The target is a phage protein containing an ABA sandwich domain. Its binding site is mostly a face of β-strands, rich in tyrosines and aliphatic side chains and bordered by an acidic loop. The binder is a helical miniprotein of 73 residues. All structures here, like every gain, loss and tie, are computed rather than measured.

Target sequence: MSDRELIRLAAKAAGVNGPQVQGFDGMVIGNERDGHIFWNPLKDNGDALRLAVDLRMEVYHGEDEGAAVYASYTNPSRAAIAYMIEYYDDINNMGDPYAATRRAIVRAAAQIGENNGN

Starting binder: SAFELVRRAMRLLFKVNRKKHKGSVTAENLEALEEILEELNRLSAEYRELFSSTISDIEDLIEYAREALRRRQ

Structure prediction before any mutation:
Amino acid sequence: MSDRELIRLAAKAAGVNGPQVQGFDGMVIGNERDGHIFWNPLKDNGDALRLAVDLRMEVYHGEDEGAAVYASYTNPSRAAIAYMIEYYDDINNMGDPYAATRRAIVRAAAQIGENNGN
Amino acid sequence: SAFELVRRAMRLLFKVNRKKHKGSVTAENLEALEEILEELNRLSAEYRELFSSTISDIEDLIEYAREALRRRQ
Repeated sequence: MSDRELIRLAAKAAGVNGPQVQGFDGMVIGNERDGHIFWNPLKDNGDALRLAVDLRMEVYHGEDEGAAVYASYTNPSRAAIAYMIEYYDDINNMGDPYAATRRAIVRAAAQIGENNGN
Repeated sequence: SAFELVRRAMRLLFKVNRKKHKGSVTAENLEALEEILEELNRLSAEYRELFSSTISDIEDLIEYAREALRRRQ
């Protein structure tokens, strides 16, 4: 699944509305009056943190360098679960624990968005 | 509750997957996976379907752990 598609599905889970424009994997939010902002939780720490908080995700970290991060979601009222693990040494993360954390959060959110239809 | 059980299963998956990634799964890991699978299999058919991907992930780790531990003998 492409990063563009992951972000689209994560936005769906979070209720983030806006188009994905050519040349940008993220979402463009806002209007002419208030200005436009870019939303990309794979690249921006603030966007990832807000996503995890808004979805009430649990985020757990491994013990040492080269370890892993785990993001999970359970919601009994929606009969929904999602979980993802990211290893720091995965090629997508290039040894960066912040990239791994953002990616775990976004992938778990994308699973929620894929399953919920809204 | 079923959701409390699946949360425990999900955390166990995280723990054992890290051990798998390092090549260091233990007999204790395998025993824990087998026990939680038994609990999951006692859930209603509706919950077993809802959690079917989680159950499959646990089954896959059990097969991995059995083989990894056997090779260390």

The binder meets the site with helices 1 and 3. Each trial mutates the best design so far, and only improvements are carried forward.

Trial 1 is F3W+N17S+L50I, and should these mutations be made, recognition of the target is predicted to deteriorate sharply. Beforehand, binder F3 rests on target P76 and I81, N17 has a backbone hydrogen bond with target Y87, and L50 covers target A79. The variant cannot be placed reliably, and no single mutation can be blamed.

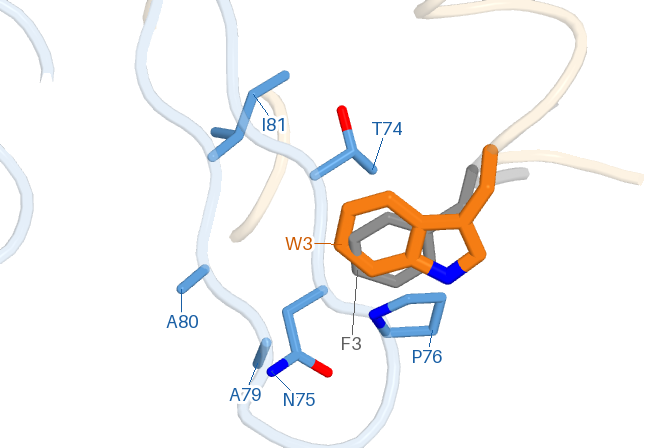
F3W near target P76, A79 and I81, with the old side chain gray, the new one orange and target residues blue. The close-ups each come from a single predicted structure, whose polar contacts are dashed; a bond that most other predictions lack is treated as absent in the text.

In trial 2, the computed call for F3Y+M10Y+F14M is a large loss. Binder M10 normally lies against target T74 and Y83, and F14 among target Y60, Y70 and I85. Adding a ring at 10 and removing one at 14 could spoil that fit, but there is no dependable complex to inspect.

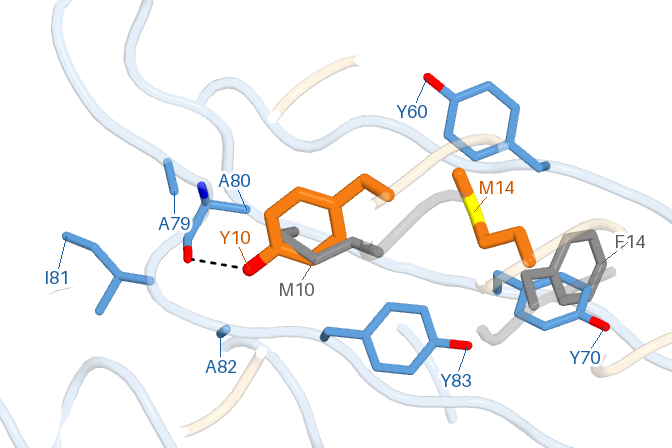
F14M and M10Y with target Y60, Y70, I81 and Y83.

Trial 3 takes L50D alone, and the modelled variant may well bind far less tightly than the start. Its position on the target becomes uncertain. Leucine offers target A79 a nonpolar partner, whereas a carboxylate there would probably shed water with nothing to compensate.

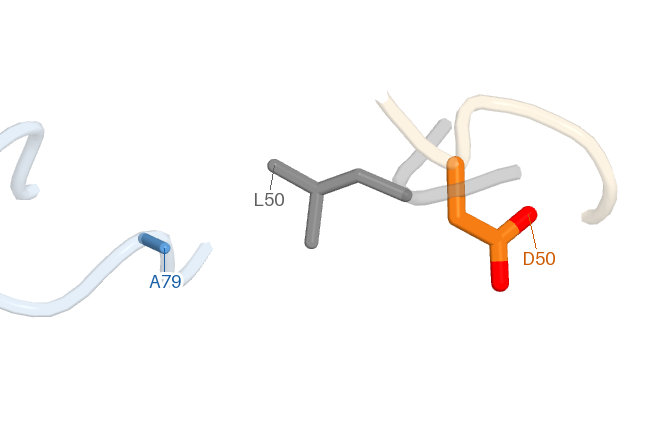
L50D beside target A79, with the variant laid onto the earlier pose.

With F3W in trial 4, the binder's predicted hold tightens. The indole keeps target P76 and I81 and extends to T74, N75, A79 and A80. That wider coverage apparently outweighs losing binder V6's contact with target I81 and binder R7's salt bridge to target E58. W3 is carried forward.

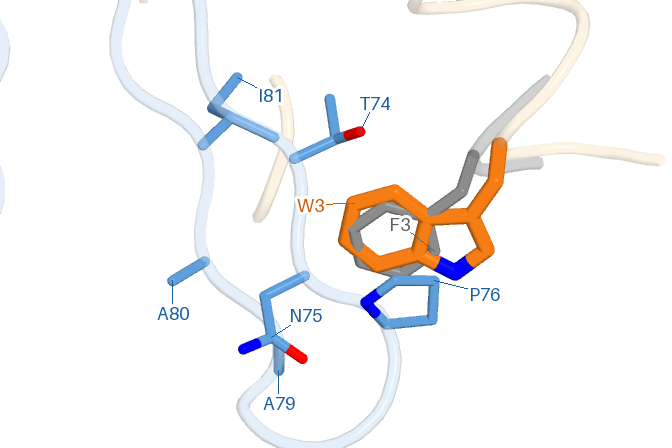
F3W against target T74, N75, P76, A79, A80 and I81.

The trial 5 variant, F14P+N17S+D57N, is expected to bind much less strongly. No clear binding mode emerges. Proline is the natural suspect, since it removes the ring lying on target Y60 and Y70 and tends to break helices, but the partners of target Y87 and Y83 change too.

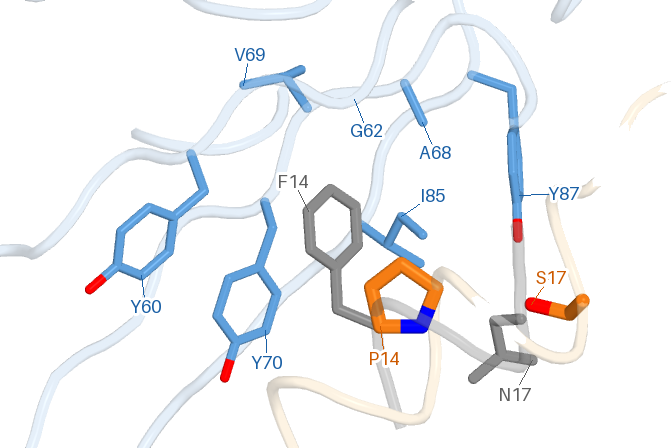
F14P and N17S, laid onto the earlier pose, near target Y60, Y70, I85 and Y87.

For R18H+K19E+F51E, trial 6, the prediction is severely impaired binding. In the parent, binder R18 leans on target G62 and A68, K19 grazes target E65, and F51 covers target I81. New carboxylates beside an acidic loop and a hydrophobic side chain are plausibly unwelcome, though the resulting geometry is unresolved.

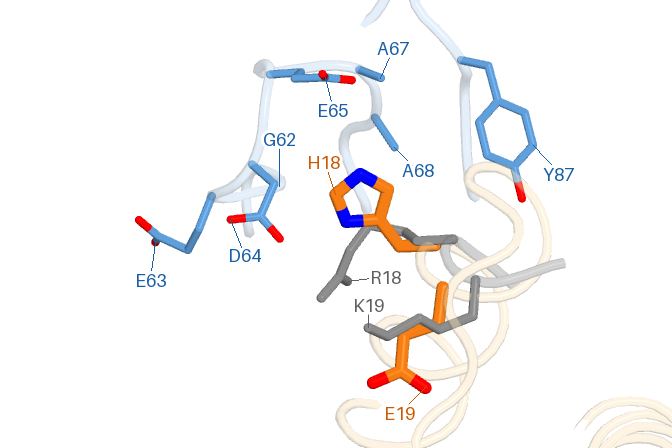
R18H and K19E by target G62, D64, E65 and A68.

Should H21K be made, as in trial 7, predicted recognition falls steeply. Binder H21 sits against target Y87 and hydrogen-bonds to target D89. Lysine keeps the first contact and turns the second into a salt bridge, so the contacts do not explain the loss.

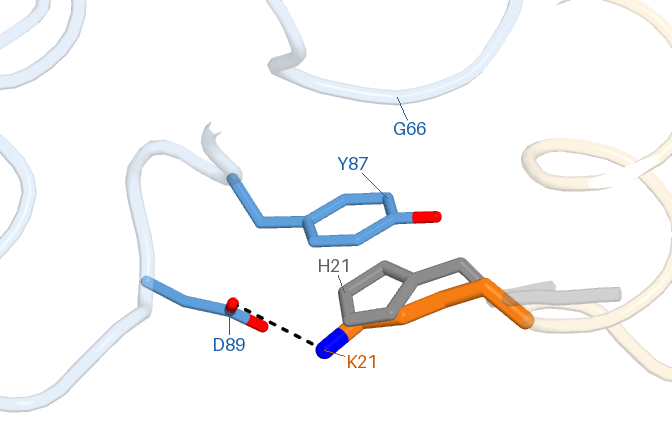
H21K with target G66, Y87 and D89.

In trial 8, the computed call for M10S+F51I+S53I is a heavy loss. Serine at 10 and isoleucine at 51 offer less nonpolar surface where the parent meets target T74, Y83 and I81. That may be the cost, but the new contacts cannot be trusted.

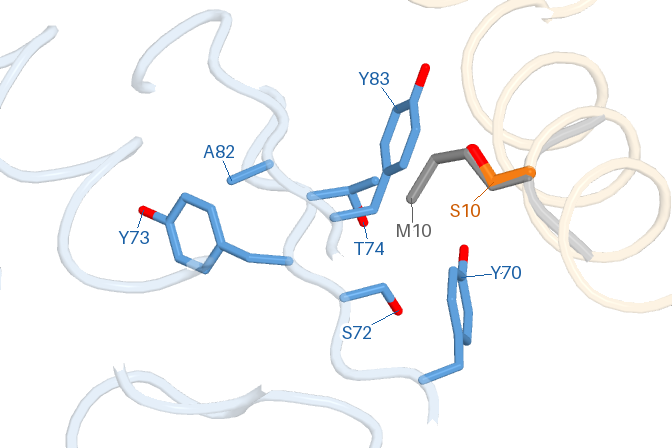
M10S, laid onto the earlier pose, near target Y70, T74 and Y83.

Trial 9 brings M10I+S53R+T54V, which as modelled may well bind more tightly than the best design so far. All three positions surround target Y83. Binder I10 lies against target Y70 and Y83, giving up methionine's T74 contact and backbone hydrogen bond to Y70. Where S53 only brushed target Y83, R53 rests on it and hydrogen-bonds to its backbone and to target Q111. Binder V54 still contacts Y83, with a backbone hydrogen bond. A snugger enclosure of this tyrosine may explain the gain, and the three are kept together.

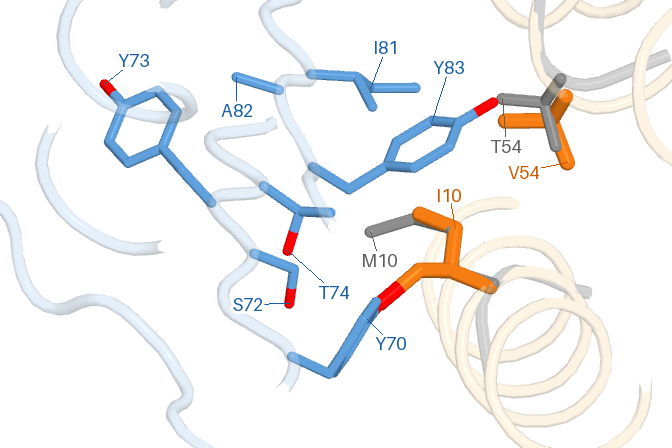
M10I and T54V around target Y70, T74, I81 and Y83.

With F51N+R53M+D57N in trial 10, the predicted hold loosens greatly. The variant finds no convincing placement. Methionine cannot reproduce binder R53's side-chain hydrogen bonds, N51 puts an amide where a ring covered target I81, and N57 alters a partner of target Y83. Any of these could contribute.

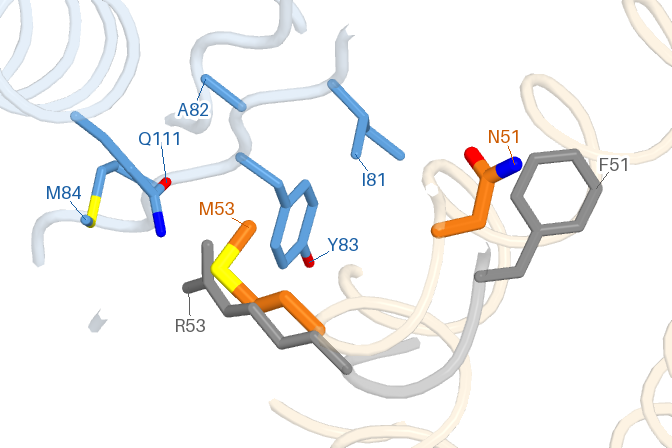
R53M and F51N near target I81, Y83 and Q111.

The trial 11 variant, F14Y+N17D+L50Y, is computed to bind far less strongly. Binder Y14 hydrogen-bonds to the backbone of target A68 but loses target H61 and G62. Binder D17 adds contact with target I85 and a further hydrogen bond to Y87, while Y50 stays on target A79. Burying new polar groups may cost more than their bonds repay.

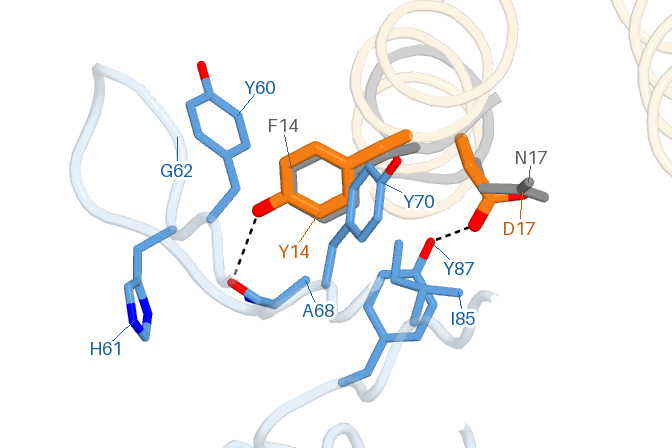
F14Y and N17D among target Y60, A68, Y70, I85 and Y87.

For R18V, trial 12, the prediction is essentially unaltered binding. Arginine lies along target G62, G66 and A68 and pairs with D64, whereas valine only skims target A68, I85 and Y87. Those loop contacts seem to add little on balance. R18 stays.

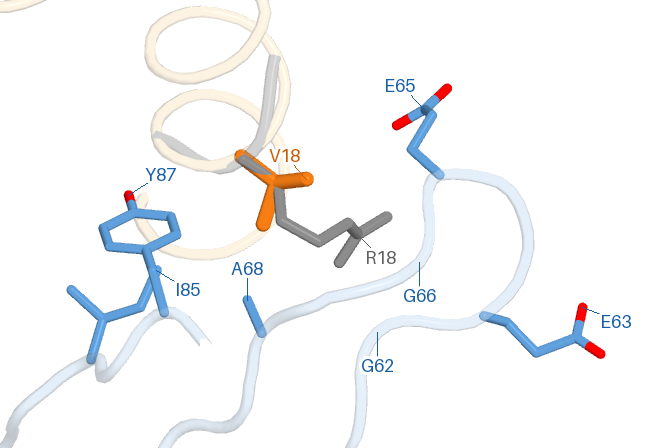
R18V beside target G62, G66, A68, I85 and Y87.

Should F14W be made, as in trial 13, recognition is expected to deteriorate. The indole retains target Y60, H61, G62, Y70 and I85 but leaves A68 and V69. Binder R18 and K19 also lose their salt bridges to target D64, although R18 picks up E65. The larger ring seems to fit this patch less well.

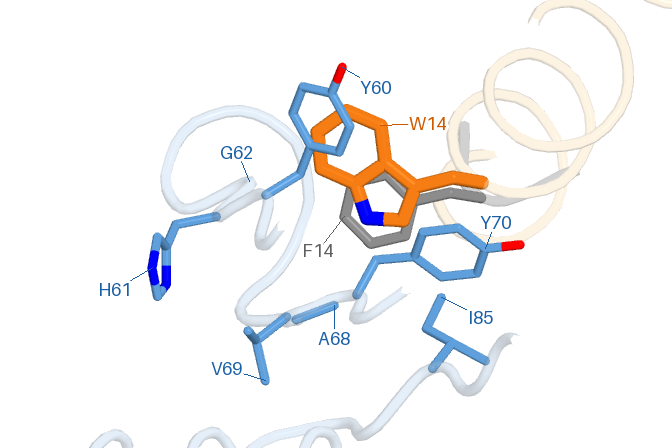
F14W among target Y60, A68, V69, Y70 and I85.

In trial 14, the computed call for K15E+N17S+L50I+V54A is a gain. Locally, little changes: binder S17, I50 and A54 preserve the contacts with target Y87, A79 and Y83 respectively, and position 15 still has no stable partner. Elsewhere, binder W3 regains target A80, R11 hydrogen-bonds to target Y70, and R18 to the backbone of target E65, while the salt bridges to D64 go. This suggests a subtle reseating that cannot be assigned to one mutation, and all four are kept. F3W, N17S and L50I, which fared badly together in trial 1, are now all present, so their effect evidently depends on context.

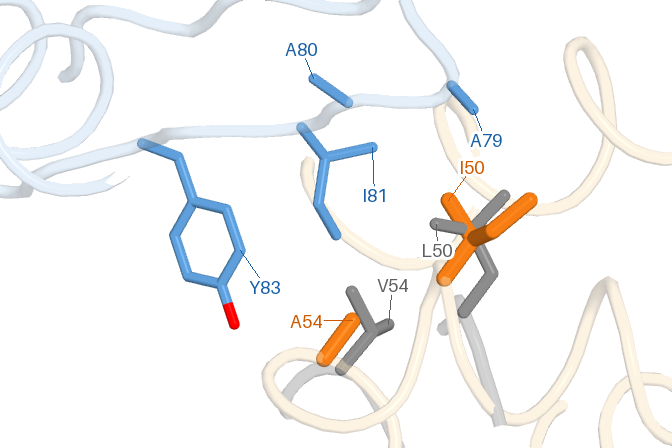
L50I and V54A against target A79, A80, I81 and Y83.

Trial 15 is R7I+R18K+I50Y+F51L, which as modelled may well bind far less tightly than the best design so far. Binder I7 loses arginine's hydrogen bond and packing with target T74. Binder K18 pairs with target D64, and Y50 and L51 both touch target I81, but W3 slips off target A80, and hydrogen bonds from S24 to target E65 and R53 to target Y83 disappear. Losing R7 is one plausible cause among several.

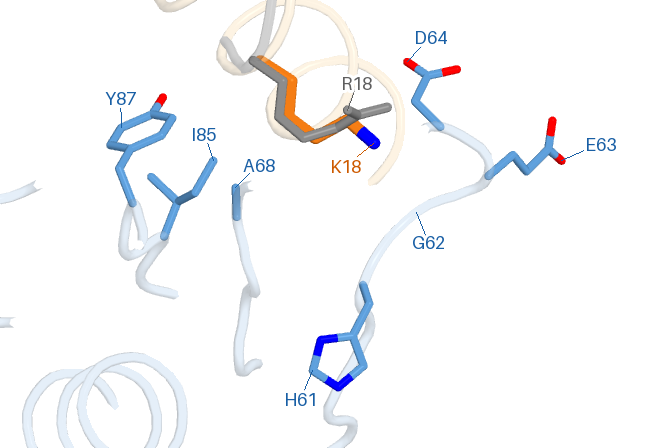
R18K near target G62, D64 and A68.

With V6A+L13V+E31R in trial 16, the predicted hold is about unchanged. Binder A6 no longer reaches target I81, V13 only grazes target Y83 and I85, and position 31 on helix 2 has no lasting target contact either way. Positions 6 and 13 look peripheral, though a renewed salt bridge from binder R18 to target D64 may compensate. These mutations are not kept.

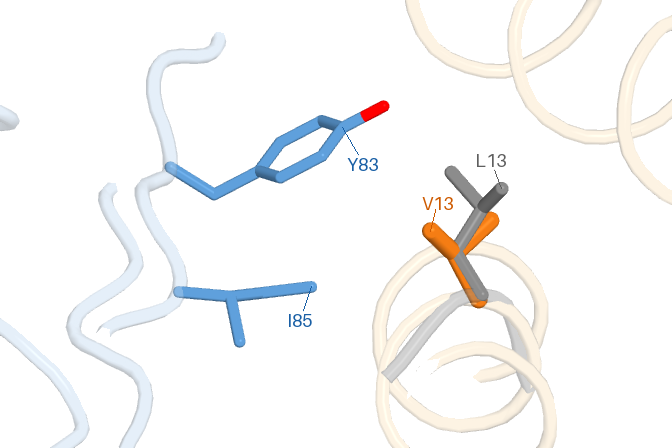
L13V beside target Y83 and I85.

The trial 17 variant, F14I, is expected to bind much less strongly. Isoleucine keeps target Y70 and I85 but loses Y60, H61, G62, A68 and V69. Polar links from binder R11 to target Y70, and from R18 and K19 to target E65, go too. A short branched side chain apparently cannot span the patch as the flat ring does.

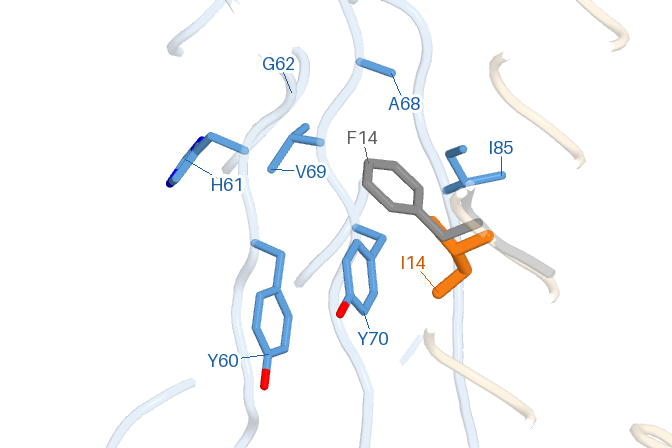
F14I among target Y60, H61, A68, Y70 and I85.

For I10M+F14L+R53I, trial 18, the prediction is badly impaired binding. The complex is too uncertain to read. Methionine merely restores the starting residue, so suspicion falls more on losing binder F14's ring and R53's hydrogen bond to target Q111.

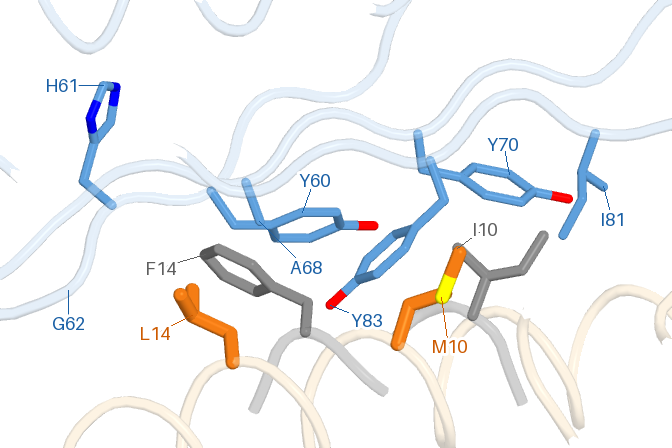
F14L and I10M with target Y60, Y70, I81 and Y83.

Should I10A+F14Y+K22G+F51Y be made, as in trial 19, predicted recognition drops sharply. There is no reliable docked arrangement. Alanine offers target Y83 less surface, glycine removes the side chain lying along target E65 and G66, and both tyrosines add hydroxyls at packing positions, so several costs may combine.

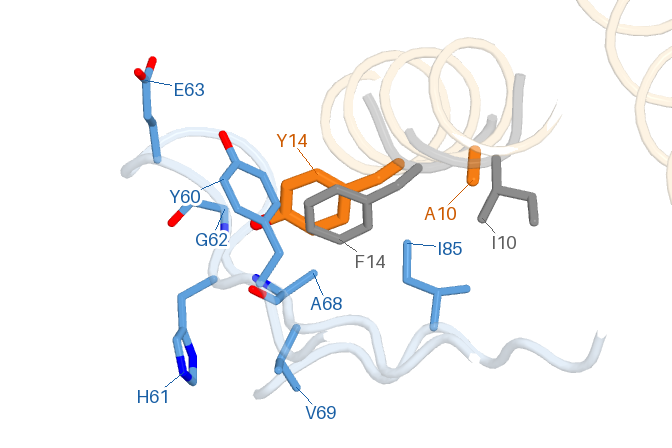
F14Y and I10A, laid onto the earlier pose, near target Y60, G62, A68 and I85.

The best design overall comes from trial 14 and carries F3W+M10I+K15E+N17S+L50I+S53R+T54A. It is predicted to bind far better than the start, with a confidently modelled interface.

Final binder: SAWELVRRAIRLLFEVSRKKHKGSVTAENLEALEEILEELNRLSAEYREIFSRAISDIEDLIEYAREALRRRQ

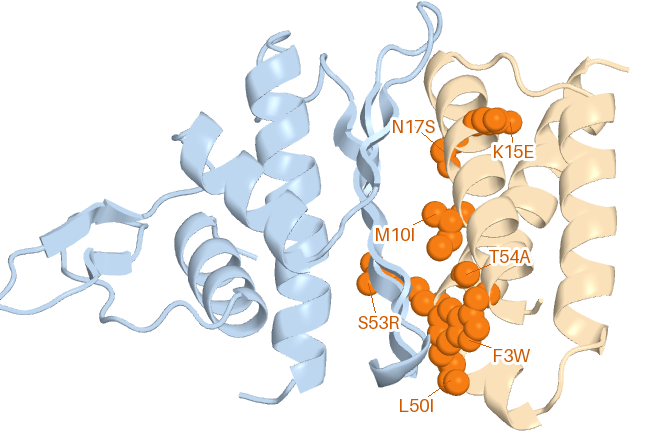
The whole final complex, with the target pale blue, the binder pale orange and side chains that differ from the start as orange spheres.

The predictions favor a binder with two aromatic anchors on helix 1: tryptophan at 3, spread over the target from T74 to I81, and phenylalanine at 14, among target Y60, Y70 and I85. Around target Y83 they favor the combination of isoleucine at 10, arginine at 53 reaching target Q111, a small nonpolar residue at 54 and a hydrogen-bonding aspartate at 57. Aliphatic leucine or isoleucine suits position 50 over target A79, and histidine suits 21 beside target Y87 and D89. Binder R7 and F51 seem worth retaining, although they were only changed alongside other residues, while 6, 13 and 18 tolerate smaller side chains. The changes to avoid are a carboxylate at 50, lysine at 21 and every tested replacement of F14, and an added hydrogen bond or salt bridge is no guarantee of better predicted binding.